Q: What surface of the target does the binder cover, and what are the sequences?

A: The target is a bacterial protein containing a polymerase beta nucleotidyltransferase domain. The binder, a nanobody, covers one face of a helix near its N-terminus and a strand near its C-terminus. Both the structures and the binding outcomes here are computer predictions, not measurements.

Q: Take this as the target: MIITETDLAAMVRSIVDAVQPERIILFGSSMARGEATEESDIDLLVMEREGFTGRSRWRELQAIRKAIADFRISKDILLYSRDEVVRRQRSMNHIVAHAMKEGRLLYERS

And this as the starting nanobody, numbered sequentially: QVQLVESGGGLVQAGGSLRLSCAASGSVSRINVMGWYRQAPGKERELVAAIGIRDGSTYYADSVKGRFTISRDNAKNTVYLQMNSLKPEDTAVYYCAAYIITIARFYWGQGTQVTVSS

Structure prediction before any mutation:
């Protein structure tokens, strides 16, 4: 399945409505440059402002998955807080650093 | 920041055609998707058709597939909805919408009435 701008718009809207994230980044080898093939998996990094010390990461992740369940695109969701992203960005080999460097910013809260 | 100006609505007999236009101005380079929603009296606003501004991808509601065609003119920042084989149940106010993904923001036109008589 090829991911389109209309699909991305609908997915972002659904995620934002569900969890009000700070950022959403699209990454993965085929999607990072705006190119896609029918068999491409996509990866979404969802960043939330607050940490998960007083709330469940699992509940947030399930809310995101439920919000986009109807999209027929193979997708993985990485959910991190802002502080976790800042710490992980310093690692050259961490998937968060890859997503931040090579991914497409889909959404940023203003 | 984005303004949308609609035209082309009106009264038409069942089986007839109309073409709606929506011209965008302002921060048009940021728009990812444009499309049309409609709202009939007593019903919720529903998505009818959408087009990706950069990739030309389209979406159509099942109720309009094969009858409606969305298109765009990049030079004029305008999208069109060609509505053929119109039915009384297509009667609604049609709203142009523009969506900017990075801020998750819709911009709306004023709406144009489409009335399909039997």
């Amino acid at each position: 399945m090829i991911i389109t701008e209309t699909d991305l718009a609908a997915m972002v809207r659904s995620i934002v409505d569900a969890v009000q994230p700070e950022r959403i980044i699209l990454f993965g080898s085929s999607m990072a440059r705006g190119e896609a093939t029918e068999e491409s998996d996509i990866d979404l990094l969802v960043m939330e402002r607050e940490g998960f010390t007083g709330r469940s990461r699992w509940r947030e992740l399930q809310a995101i998955r439920k919000a986009i369940a109807d999209f027929r695109i193979s997708k993985d969701i990485l959910l991190y807080s802002r502080d976790e992203v800042v710490r992980r960005q310093r690692s050259m080999n961490h998937i968060v650093a890859h997503a931040m460097k090579e991914g497409r910013l889909l959404y940023e809260r203003s | 920041q984005v303004q949308l100006v609609e035209s082309g609505g009106g009264l038409v007999q069942a089986g007839g055609s109309l073409r709606l236009s929506c011209a965008a101005s302002g921060s048009v380079s940021r728009i990812n998707v444009m499309g049309w929603y409609r709202q009939a009296p007593g019903k919720e606003r529903e998505l009818v058709a959408a087009i990706g501004i950069r990739d030309g991808s389209t979406y159509y509601a099942d109720s309009v597939k094969g009858r409606f065609t969305i298109s765009r003119d990049n030079a004029k920042n305008t999208v069109y909805l060609q509505m053929n084989s119109l039915k009384p149940e297509d009667t609604a106010v049609y709203y142009c919408a523009a969506y900017i993904i990075t801020i998750a923001r819709f911009y709306w036109g004023q709406g144009t009435q489409v009335t399909v008589s039997s």

Summarise the binding consequence of S57T+F106Y.

A: Greatly reduced binding is predicted. The binder's Ser57, in CDR2, rests against target Thr4 and hydrogen-bonds to Thr6, while its Phe106, in CDR3, lies against target Arg13. The swaps add only a methyl and a hydroxyl, yet the variant has no reliable placement, and either could be responsible. The starting design remains the parent sequence.

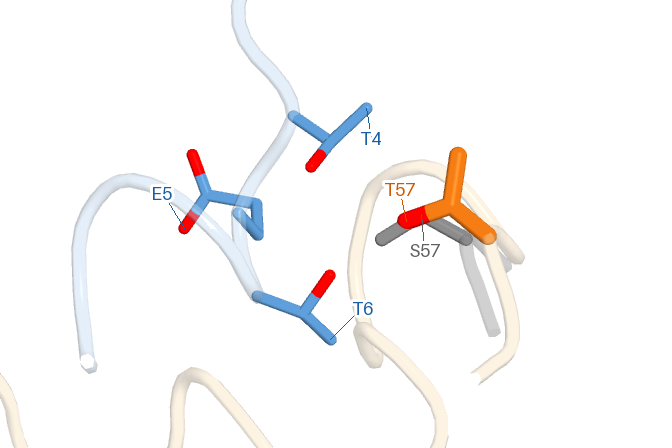
S57T beside target Thr4, Glu5 and Thr6, with the old side chain gray, the new one orange and target residues blue. The close-ups each come from a single predicted structure, whose polar contacts are dashed; the text goes by what most predictions agree on, which may be fewer bonds.

Q: Does I53T+T102R strengthen or weaken the complex?

A: It is predicted to strengthen it. In CDR2, Ile53 has no consistent contact, whereas Thr53 hydrogen-bonds through its backbone to target Glu5, as Asp55 now does too. In CDR3, Arg102 keeps Thr102's backbone pairing with target Leu106 and Glu108, but leans on Leu105 instead of Leu106. Either site could supply the gain, and both swaps enter the parent sequence.

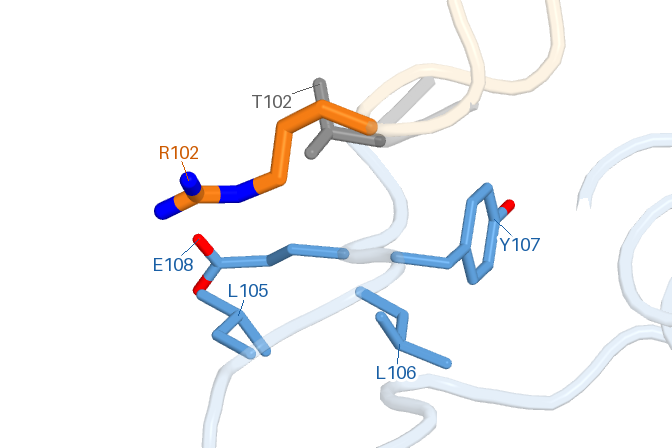
T102R along the target strand from Leu105 to Glu108.

Q: Does D55E favour binding or disfavour it?

A: It strongly disfavours it in the prediction. The binder's Asp55 nestles against target Glu5, with hydrogen bonds involving the backbone of each, despite their like charges. Glutamate keeps the charge but reaches one carbon further, which may upset that close fit. No dependable complex emerges, and Asp55 stays.

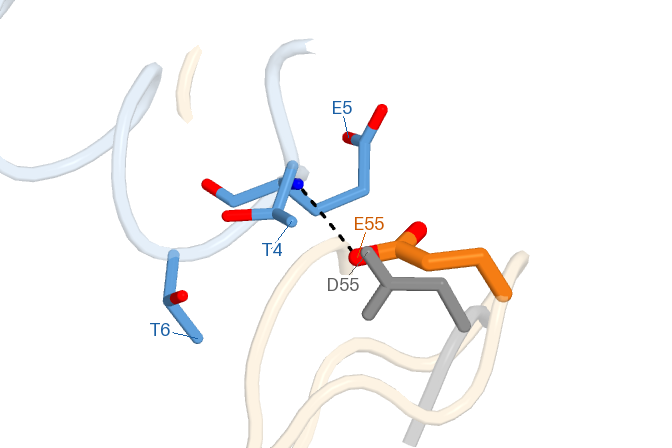
D55E near target Thr4, Glu5 and Thr6.

Q: Does Y99N+R102Y enhance binding?

A: No, predicted binding drops sharply. The binder's Tyr99, in CDR3, covers Ala9 on the target helix, and Arg102 lies along the strand. Small, polar asparagine would cover alanine poorly, but with no trustworthy arrangement to inspect, this design cannot separate the swaps. Neither is kept.

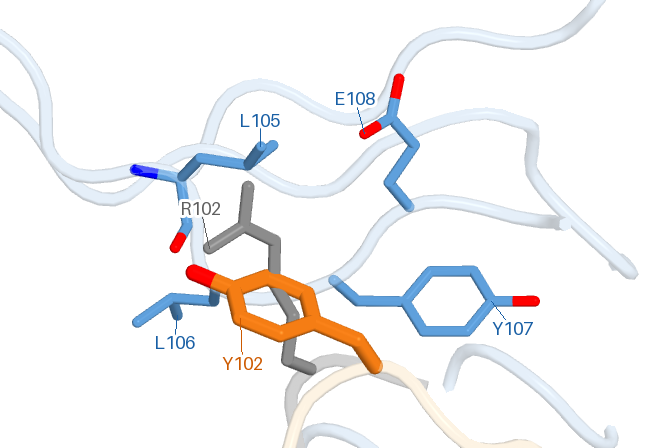
R102Y laid onto the parent's pose, beside target Leu105 to Glu108.

Q: Should I expect I51V+S57D to leave binding intact, or change it?

A: Expect a large change for the worse. The binder's Ile51 only grazes target Thr6, and the shorter valine loses steady contact. Asp57 still touches target Thr4 but lacks serine's hydrogen bonds to Thr6. Binder Asn32 gains a bond to target Glu5, but Thr53 and Arg54 lose theirs, and framework Tyr37 lets go of target Arg13. Extra negative charge near Glu5 may contribute, though Val51 could too. Both are dropped.

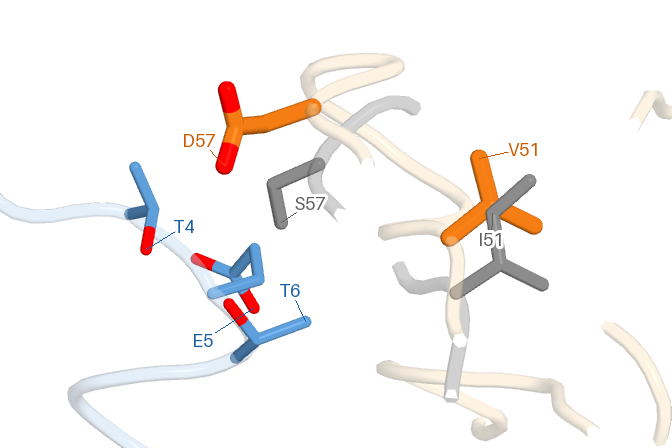
S57D and I51V near target Thr4, Glu5 and Thr6.

Q: What is the binding consequence of I103L?

A: Much weaker binding is predicted. In CDR3, Ile103 brushes target Tyr107 and Glu108, while leucine brushes only Tyr107. Elsewhere, binder Val33 leaves target Glu5, and binder Arg54 approaches the like-charged target Arg104. These modest shifts hardly explain so large a loss, though isoleucine's branching may help keep the loop extended. Ile103 stays.

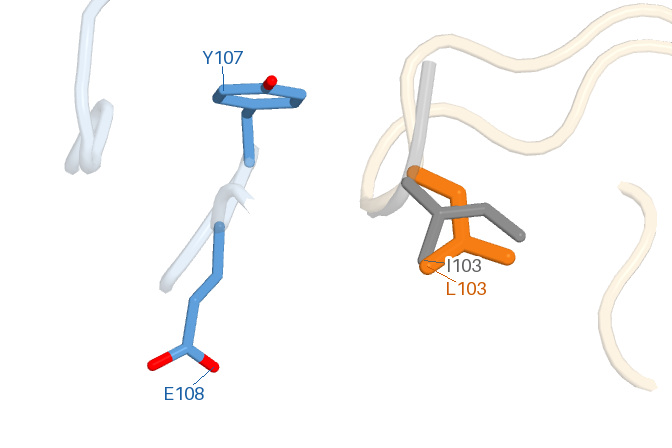
I103L beside target Tyr107 and Glu108.

Q: Does S57Y+I101F strengthen or weaken the complex?

A: It is predicted to weaken it severely, leaving the binder's position uncertain. The binder's Ile101 fits against a hydrophobic patch formed by target Leu8, Ala9 and Val12, and Ser57 sits close against Thr4 and Thr6. A rigid ring could crowd either site, so the parent sequence is unchanged.

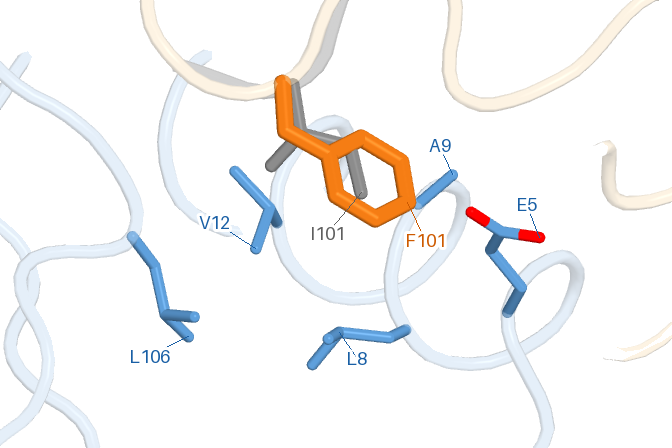
I101F laid onto the parent's pose, among target Glu5, Leu8, Ala9, Val12 and Leu106.

Q: Does R102F favour binding or disfavour it?

A: Neither, the prediction suggests. The binder's Phe102 preserves the backbone pairing with target Leu106 and Glu108 and the contact with Leu105, and adds contact with Tyr107 and Glu108. A broad ring seems an adequate substitute for arginine's long chain, so positive charge appears dispensable here. With no gain, Arg102 stays.

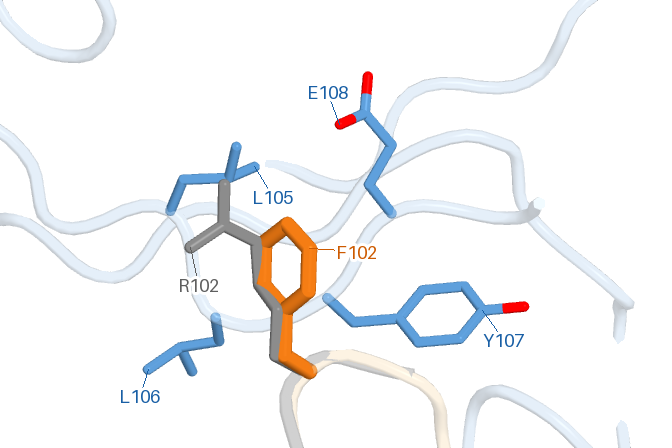
R102F against target Leu105, Leu106, Tyr107 and Glu108.

Q: Does R30S+Y99F enhance binding?

A: Yes, in the prediction it does. Position 30, in CDR1, has no lasting target contact as arginine or serine. Phe99 keeps tyrosine's contact with target Ala9 and also lies against Arg13, perhaps settling more easily without the hydroxyl. Binder Asn32 gains a hydrogen bond to target Glu5, although Val33 and Thr53 lose their hold there, Tyr37 loses its bond to target Arg13, and Arg54 nears target Arg104. Neither swap is tested alone, and both join the parent sequence.

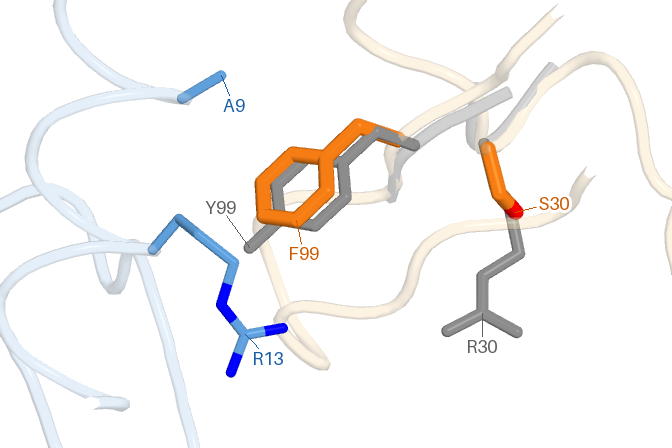
The R30S+Y99F design, with target Ala9 and Arg13.

Q: Should I expect N32R+S57Q to leave binding intact, or change it?

A: Change it, with much worse binding predicted and no credible docking. The binder's Asn32 hydrogen-bonds to target Glu5, and Ser57 to Thr6. Arginine could in principle pair with Glu5, but both replacements are longer and may overshoot their partners. Neither is carried forward.

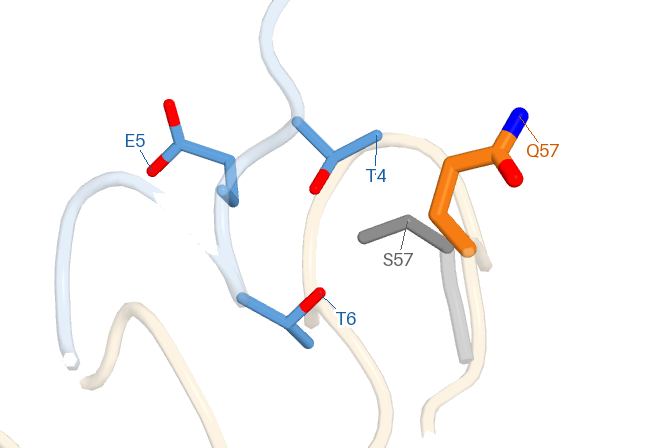
S57Q laid onto the parent's pose, near target Thr4, Glu5 and Thr6.

Q: Summarise what G52Y+I103F does to binding.

A: Predicted binding is greatly reduced. The binder's Gly52, in CDR2, just touches target Glu5 and Thr6, and Ile103 skims Tyr107 and Glu108. Light contact need not mean spare room, since glycine may be what lets the loop approach the helix. The variant's placement is too uncertain to show which ring causes trouble, and both are dropped.

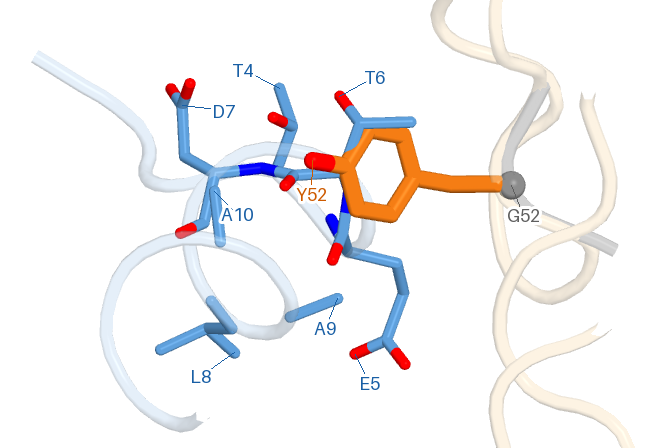
G52Y laid onto the parent's pose, beside target residues Thr4 to Ala10.

Q: Does N32L+G52D strengthen or weaken the complex?

A: It weakens the modelled complex greatly, and no convincing arrangement remains. The binder's Leu32 cannot reproduce asparagine's side-chain hydrogen bond to target Glu5, and Asp52 puts bulk and negative charge where glycine sits next to that same acid. Either could be costly, so Asn32 and Gly52 stay.

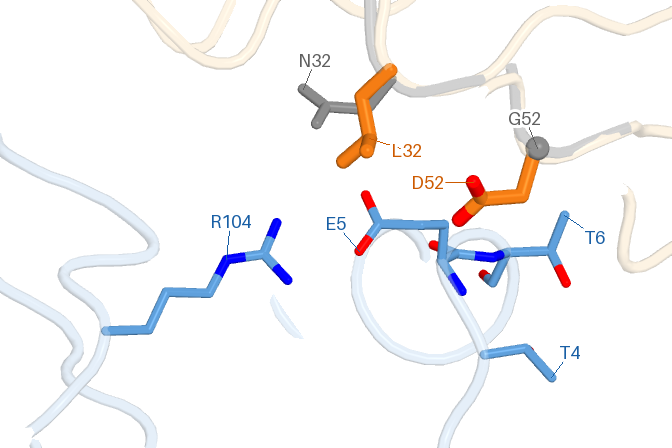
N32L and G52D laid onto the parent's pose, with target Thr4, Glu5, Thr6 and Arg104.

Q: Does R102Y by itself favour binding or disfavour it?

A: Neither, it seems, as predicted binding is about the same. In this parent, Arg102 forms a salt bridge with target Glu108. Tyrosine offers a hydrogen bond instead and still lies on Leu105, keeping the backbone pairing with Glu108 but not Leu106. At target Glu5, binder Val33, Thr53 and Arg54 gain contacts while Asn32 loses its bond. This tolerance points to Y99N in the earlier Y99N+R102Y loss, though the parent differs. Arg102 is retained.

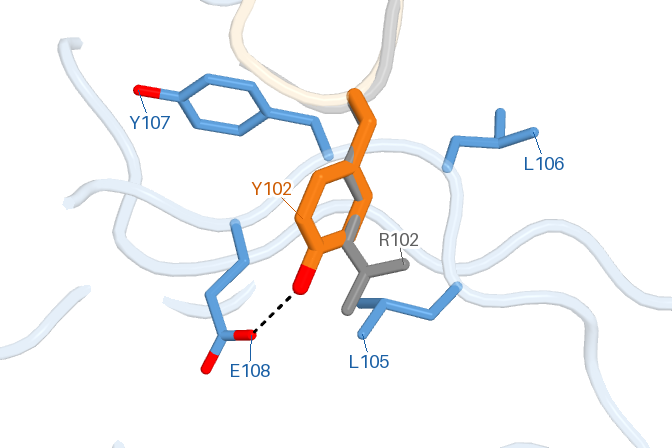
R102Y beside the target strand from Leu105 to Glu108.

Q: Does R102E enhance binding?

A: No, it is predicted to reduce binding heavily. The binder's Glu102 maintains the backbone pairing with target Leu106 and Glu108, but loses the Leu105 contact and the Glu108 salt bridge. Since uncharged rings are tolerated, the likely problem is an acid next to Glu108, together with the lost packing. The parent sequence stands.

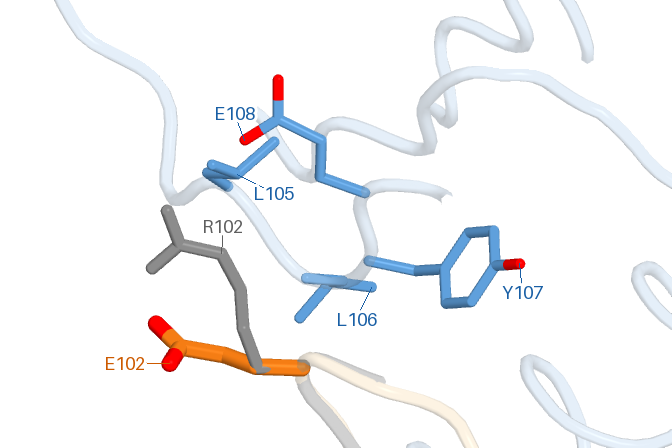
R102E near target Leu105, Leu106, Tyr107 and Glu108.

Q: Should I expect A104I to leave binding intact, or change it?

A: Expect it to become much worse. The binder's Ala104, in CDR3, sits against target Val16 and Tyr107, where helix and strand meet. Isoleucine also reaches Val12 and Arg13, and binder Arg54 gains contact with target Glu5. The added contacts do not explain a loss, but the larger side chain may strain a space suited to a methyl group. Ala104 stays.

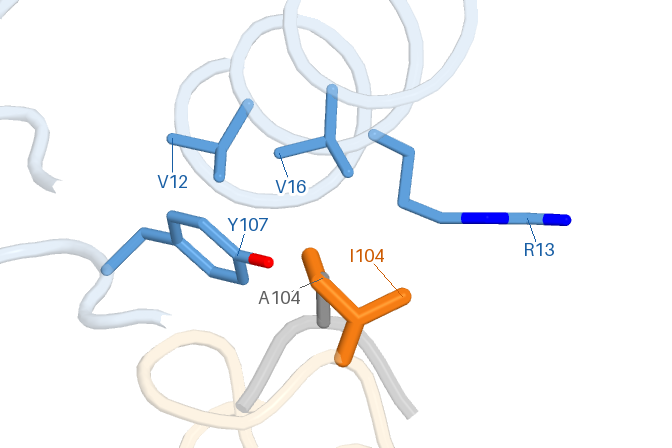
A104I among target Val12, Arg13, Val16 and Tyr107.

Q: What is the binding consequence of F106D?

A: Enhanced binding is predicted. The binder's Phe106 simply rests against target Arg13, whereas aspartate forms a salt bridge with it. Binder Asn32 and Val33 also settle against target Glu5, Thr53 regains its backbone bond there, and Arg54 moves away from target Arg104. Matching Arg13's charge probably drives the gain, and Asp106 enters the parent sequence.

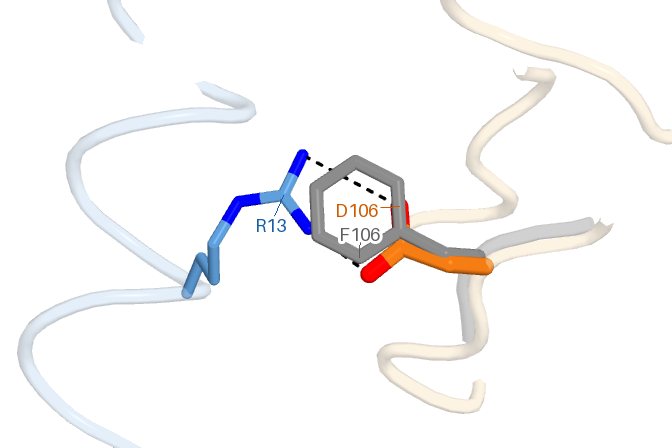
F106D beside target Arg13.

Q: Does R102V strengthen or weaken the complex?

A: It is predicted to weaken it. The binder's Val102 keeps the backbone pairing and touches target Leu105, Leu106 and Tyr107. However, binder Asn32, Val33 and Thr53 lose their contacts with target Glu5, and Arg54 again nears target Arg104. A short, branched side chain may seat the binder less well than arginine or a ring does. Arg102 stays.

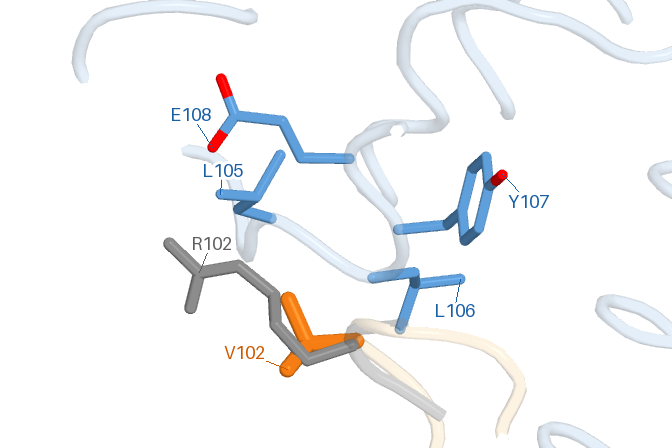
R102V along target Leu105 to Glu108.

Q: Which design is best overall?

A: The one carrying R30S+I53T+Y99F+T102R+F106D. It is predicted to bind far better than the start, with a confidently modelled interface.

Its sequence is: QVQLVESGGGLVQAGGSLRLSCAASGSVSSINVMGWYRQAPGKERELVAAIGTRDGSTYYADSVKGRFTISRDNAKNTVYLQMNSLKPEDTAVYYCAAFIIRIARDYWGQGTQVTVSS

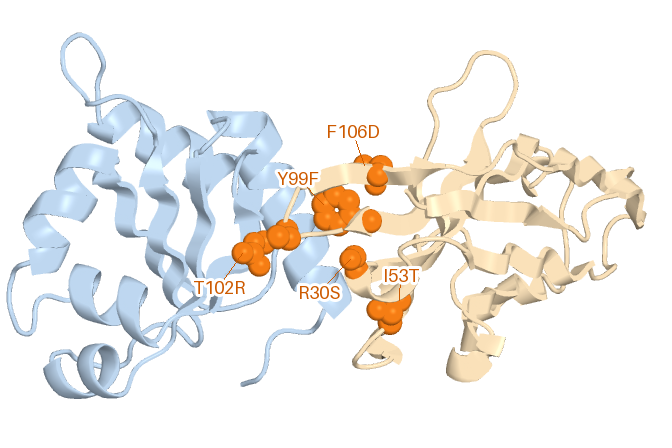
The final complex, with the target pale blue, the binder pale orange and side chains that differ from the start as orange spheres.

Q: What does this target want from a binder?

A: At the start of the helix, the predictions favour a close, polar fit. Binder residues 53 to 55 hold target Glu5 through backbone hydrogen bonds, Arg54 adds a salt bridge, Asn32 and Val33 flank it, and Ser57 bonds to target Thr6. Lengthening Asp55 is disfavoured. Every design replacing Asn32, Gly52 or Ser57 also fares badly, though always with a second swap present.

Further along the helix, they favour hydrophobic cover: binder Phe99 over target Ala9 and Arg13, Ile101 against Leu8, Ala9, Val12 and Leu106, and a small Ala104 beside Val16 and Tyr107. Target Arg13 is best met by aspartate at binder position 106.

On the strand, they favour backbone pairing from binder position 102, with arginine or an aromatic ring lying on target Leu105, and isoleucine at binder position 103. They argue against glutamate or valine at 102, leucine at 103 and extra bulk at 104, even where it adds contacts.